Nanobody design against a DUF7344 domain-containing protein

The target is a DUF7344 domain-containing protein from Halorussus marinus, possibly a single domain of it.

Target sequence: MADNGRGRDEDTFDPETPLDLAERLASDETRSRLDATLNALAHRRRRDALYCLAERDPETVSGLARELAARQMGVSVDEVSSEGADRIETDLYHVHLPKLSEAGIVEYDDRTGAISYSWPPETVETLLDVCRTIELDD

Starting nanobody, numbered sequentially rather than by an antibody scheme: EVQLQASGGGLVQPGGSLRLSCAASGITLSDYEVSWYRQAPGKQREVVATIYPDGFTLYQDSVEGRFTISRDMAKNTVYLQMNSLKPEDTAVYFCNAETLDDDYDDYWGQGTQVTVSS

The predicted pose of the binder on its target:
Amino acid sequence: MADNGRGRDEDTFDPETPLDLAERLASDETRSRLDATLNALAHRRRRDALYCLAERDPETVSGLARELAARQMGVSVDEVSSEGADRIETDLYHVHLPKLSEAGIVEYDDRTGAISYSWPPETVETLLDVCRTIELDD
Amino acid sequence: EVQLQASGGGLVQPGGSLRLSCAASGITLSDYEVSWYRQAPGKQREVVATIYPDGFTLYQDSVEGRFTISRDMAKNTVYLQMNSLKPEDTAVYFCNAETLDDDYDDYWGQGTQVTVSS
């Protein structure tokens, strides 16, 4: 029962039985979650953040911001300017993290600054791998 | 119909200078994060410089001190002044304009070739 709360992700049947109706309802929930996932990934800055989370696993939003700034500046994290890191951190808190959290992709705590990308949905991982192949391996 | 027109590339000798221009129509560039990217043969596209709506700029370390991103609001144009050019700067350069808000825009100009060789 608890596992079914996440909805069904692939099976659709033509015959209308009680099981088919339940699957159709789960399909609507999956369809809604898909839209949120696609919207969350439809921004290059959010994809860059997710690549960084998957590769470096920073434990805080501030750490994530420093890693992203380091990549943009082409320097080590220790050499990142505070102004560059602060700008990116502000954007993460105001725009990107709310979108990623709403889609269930990351969890973050604005009181402590903690961030987690330990359990992304399989759809997210698959789509992000495709995106990485297209834009980073090209 | 948004268009970004990148121009100003060419062939220069090491130590030379070029000024790239990215002129926009259909949007006001000062409302966007505007970046110059470059892609050398066989390499991934990389960000070179960014100018933010409030005027803050951020550079890749390999170009800082040599390249300057700036904008002319009256001409709706962003520039990349490239000085002390090196063969390693040889690439196709692209301008990009994107927003942070819910109505995400991500516009790219056509590339302009910069070749630095003796």

The site is mostly helical. It includes the target's basic R44, R45, R46, R87 and K99, acidic E83 and D91, and H43, Q72, M73, G84 and V95. All structures and effects here come from a structural model and are plausible but untested predictions. Each step mutates the current lead, initially the starting nanobody, and is compared with it.

The binder's CDR3 residue L100 packs against the target's D91, V95 and H96. What does L100E do?

Result: The score is about level, and the lead stays. The glutamate loses that packing and sits near the like charge of target D91. The contacts do not explain why this costs so little.

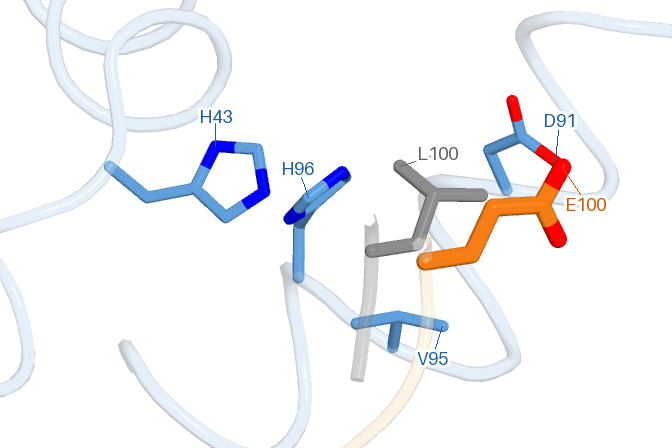
L100E beside target H43, D91, V95 and H96, with the old side chain gray, the new one orange and target residues blue. These views use one predicted model apiece and draw its polar contacts as dashes; only those that persist from model to model count as bonds in the text.

In CDR3, binder Y104 rests against target A42 and H43. How does Y104E fare?

Result: It scores below the current lead, and the model cannot place the binder with confidence. A small, charged side chain probably cannot replace the ring's broad packing surface.

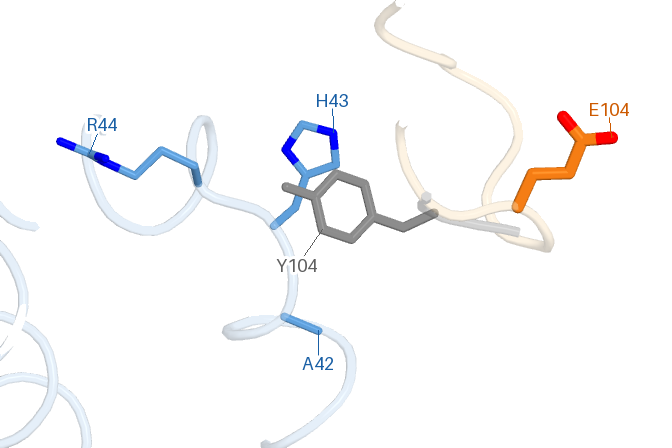
Y104E with target A42, H43 and R44.

Binder P53, in CDR2, only grazes target R87. What follows from P53T?

Result: A predicted gain makes this the current lead. The threonine has no stable target contact, and binder E33 loses its salt bridge to target R45. The contacts do not account for the gain, though removing proline may let the loop settle differently.

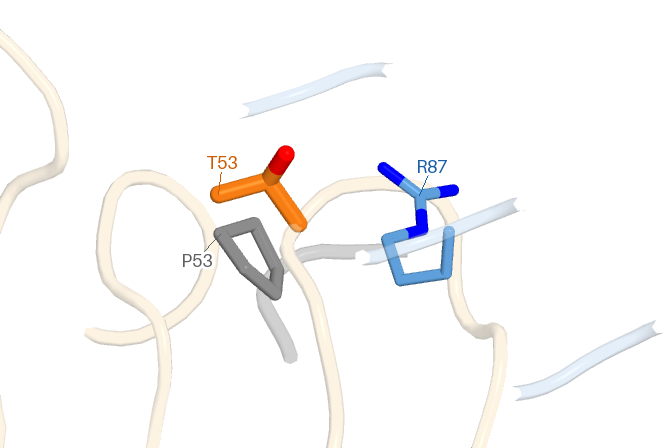
P53T with target R87.

In CDR2, binder Y52 hydrogen-bonds to target Q72 and packs against R87, while binder L58 lies against target Q72, M73 and G84. What happens with Y52N and L58E together?

Result: The predicted loss is large, with no reliable binding pose. Both mutations replace packing surface with polar groups, a likely cause, but their shares cannot be separated.

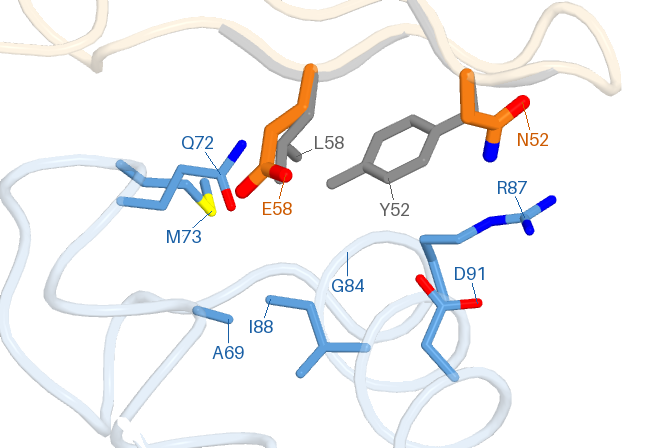
Y52N and L58E overlaid on the earlier design's pose, with target residues including Q72, M73, G84 and R87.

The ring of binder F56, in CDR2, covers target E83, G84 and R87. What is the effect of F56L?

Result: The mutation is expected to reduce affinity. Leucine still reaches target E83 and R87 but loses G84, suggesting that a flat ring fits this patch better.

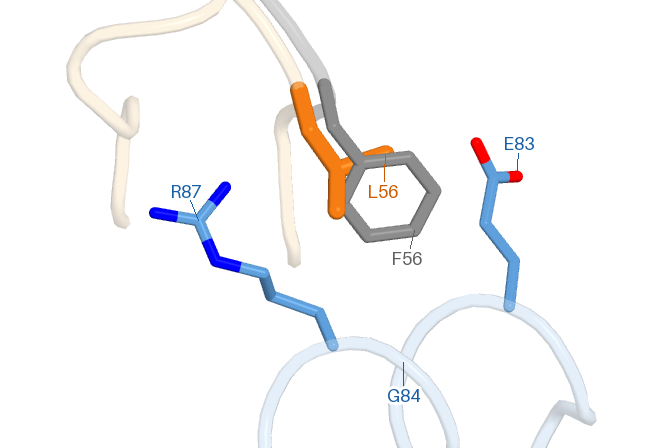
F56L with target E83, G84 and R87.

Binder F56 has those same partners, and binder N96, in CDR3, only brushes target R44 in the current lead. How does F56Y with N96F compare?

Result: The pair scores far below the lead and has no dependable pose. The added hydroxyl or the bulky new ring might crowd the interface, but neither is tested alone.

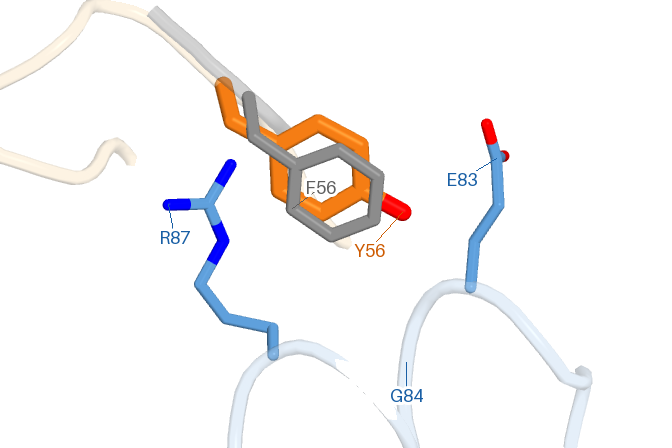
F56Y with target E83, G84 and R87.

In CDR2, binder T50 hydrogen-bonds to target Q72, and binder Y59 makes slight contact with target M73. What do T50P and Y59K do together?

Result: The predicted effect is strongly negative, and the binder's position becomes uncertain. Proline removes the hydrogen-bonding hydroxyl and may distort the backbone, although the lysine could also contribute.

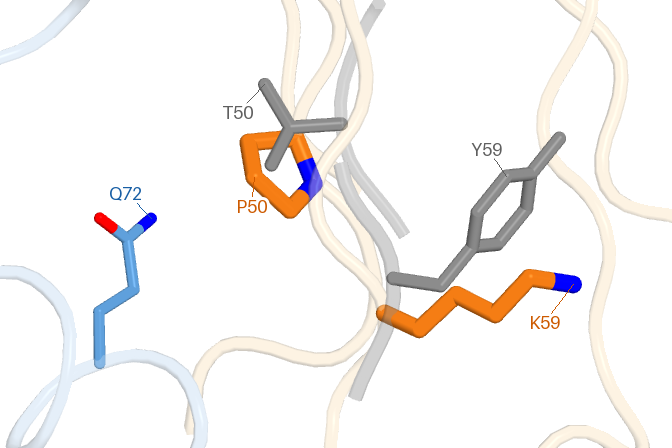
T50P and Y59K with target Q72.

Binder D101, in CDR3, skims target V95. What comes of D101G?

Result: The score is essentially unchanged, so the mutation is not kept at this step. Glycine makes no lasting target contact, and the aspartate seems to have contributed little.

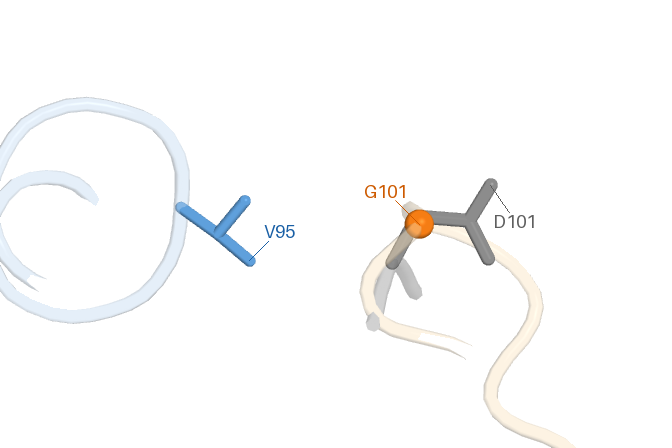
D101G with target V95.

Binder E33, in CDR1, lies near the like charge of target D91. How does E33I fare?

Result: It is expected to enhance affinity and joins P53T in the current lead. Isoleucine forms no steady target contact, so the benefit probably comes from removing repulsion. With its bridge to target R45 already gone, the glutamate had little to offer in return.

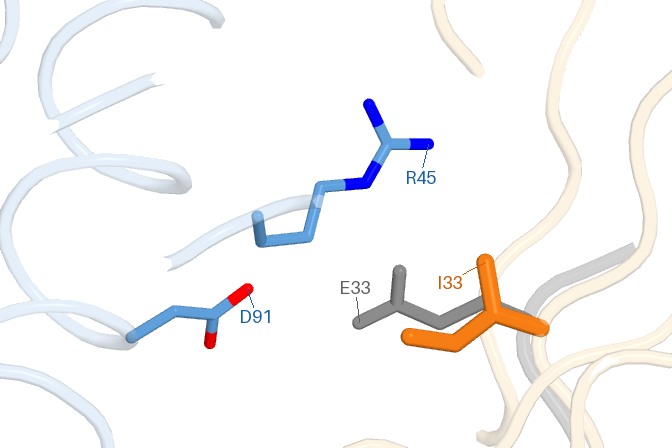
E33I with target R45 and D91.

In CDR3, binder D101 now lightly touches target H43 and V95, while binder D105 has no regular partner on the target. What happens with D101G and D105E?

Result: The pair scores above the lead, and both mutations are carried forward. Neither gains a contact, but binder Y104 now packs against target R44, perhaps through a shift in the loop. D101G alone was neutral in an earlier lead, but D105E is never isolated, so the credit stays with the pair.

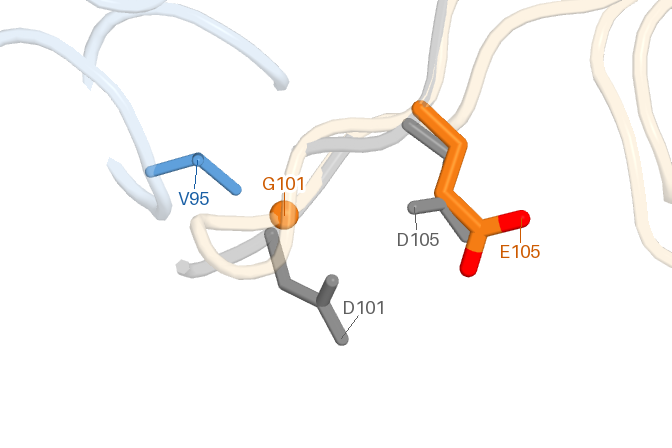
D101G and D105E with target V95.

Binder Y52 packs against target R87, and binder D102, in CDR3, forms salt bridges with target R46 and K99. What is the effect of Y52F with D102P?

Result: The model gives a predicted loss. Phenylalanine keeps the packing on R87, proline has no stable target contact, and binder L58 loses touch with target G84. The missing salt bridges are a plausible cause, though the lost hydroxyl cannot be ruled out.

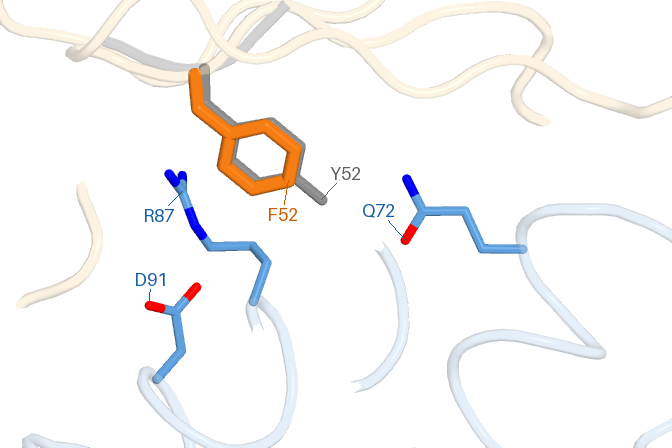
Y52F with target Q72, R87 and D91.

Binder F56 lies against target E83 and R87, and binder Y104 against target H43 and R44. How does F56I with Y104P compare?

Result: Predicted affinity falls sharply, and no trustworthy pose emerges. Each position has already fared worse without its ring, so both mutations may contribute.

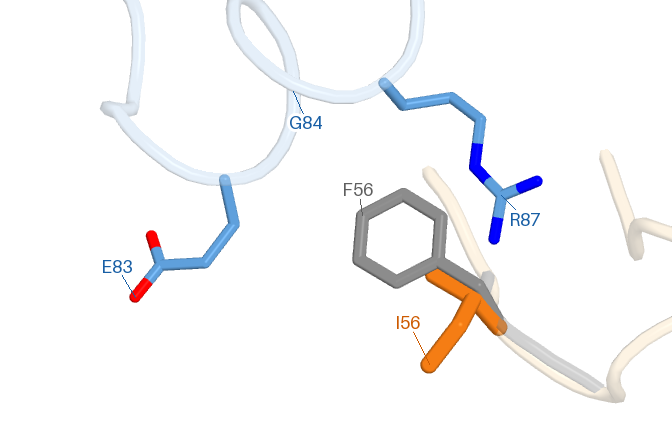
F56I overlaid on the earlier design's pose, with target E83, G84 and R87.

Binder D106, in CDR3, forms a salt bridge with target R44. What does D106N do?

Result: The predicted effect is neutral, and the lead stands. The bridge disappears, as does binder Y104's packing on R44. Meanwhile binder Y52 gains a hydrogen bond to target Q72 and binder F56 reaches target G84, which may offset those losses.

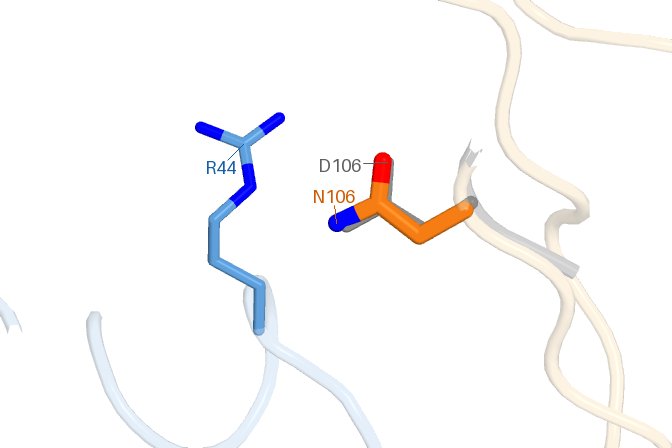
D106N with target R44.

In the current lead, binder F56 still packs against target E83 and R87. What follows from F56V?

Result: The variant scores below the lead. Valine only just reaches R87 and seems too short to cover the patch. Binder V47 gains contacts with target Q72 and M73, and L58 with target E83. However, binder T50 and L58 lose their contacts with Q72, and binder Q44 loses its hydrogen bond to the backbone of target L136.

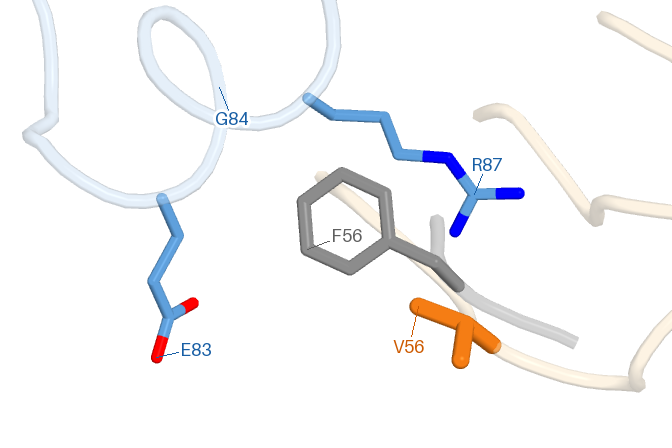
F56V with target E83, G84 and R87.

Binder D54, in CDR2, forms a salt bridge with target R87. How does D54E fare?

Result: It is expected to reduce affinity greatly. Glutamate keeps the bridge and also packs against R87, while binder Q44 loses its hydrogen bond to target L136. The longer side chain may nudge the binder out of position, but the contacts do not explain so large a drop.

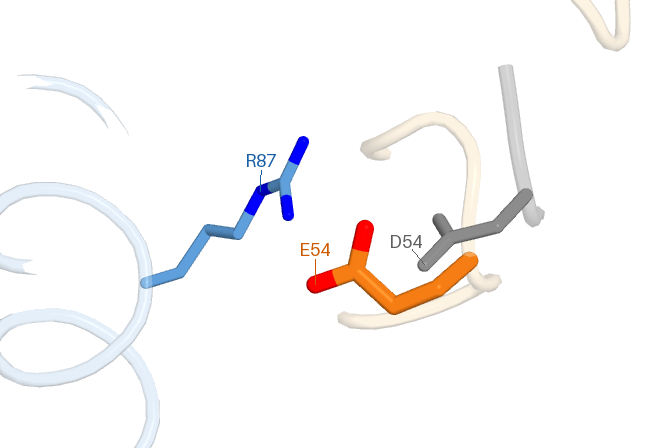
D54E with target R87.

The best design carries E33I, P53T, D101G and D105E. It scores far above the starting nanobody, and its predicted interface is moderately confident.

Final sequence: EVQLQASGGGLVQPGGSLRLSCAASGITLSDYIVSWYRQAPGKQREVVATIYTDGFTLYQDSVEGRFTISRDMAKNTVYLQMNSLKPEDTAVYFCNAETLGDDYEDYWGQGTQVTVSS

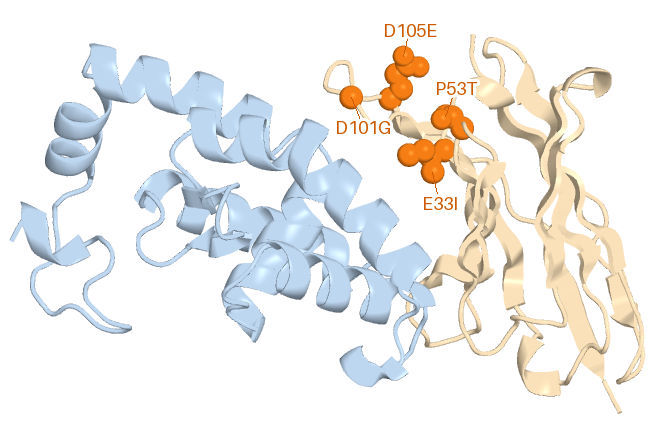
The final complex, with the target pale blue, the binder pale orange and side chains that differ from the start shown as orange spheres.

For this target, the predictions favor aromatic packing with well-placed acidic groups. The clearest preferences in the binder are phenylalanine at 56 against target E83 and R87, the short aspartate at 54 paired with R87, and tyrosine at 104 against target H43 and R44. Changes to binder T50, Y52, L58 and D102 are tested only in pairs, but the results favor keeping a hydrogen-bonding group at 50, a ring at 52, a hydrophobic side chain at 58 and an acid at 102. Binder E98, bridging target R44 and R45, and the framework contacts of Y37, Q44, V47 and D61 also support the modelled interface but are never varied.

The predictions also favor isoleucine over an acid at binder position 33 near target D91, threonine over proline at 53, and G101 together with E105, although none of these grips the target directly. Positions 100 and 106 tolerate the substitutions tried. The changes to avoid are replacing the rings at 56 or 104 with smaller side chains, lengthening the acid at 54 and, less certainly, putting proline at positions that contact the target firmly.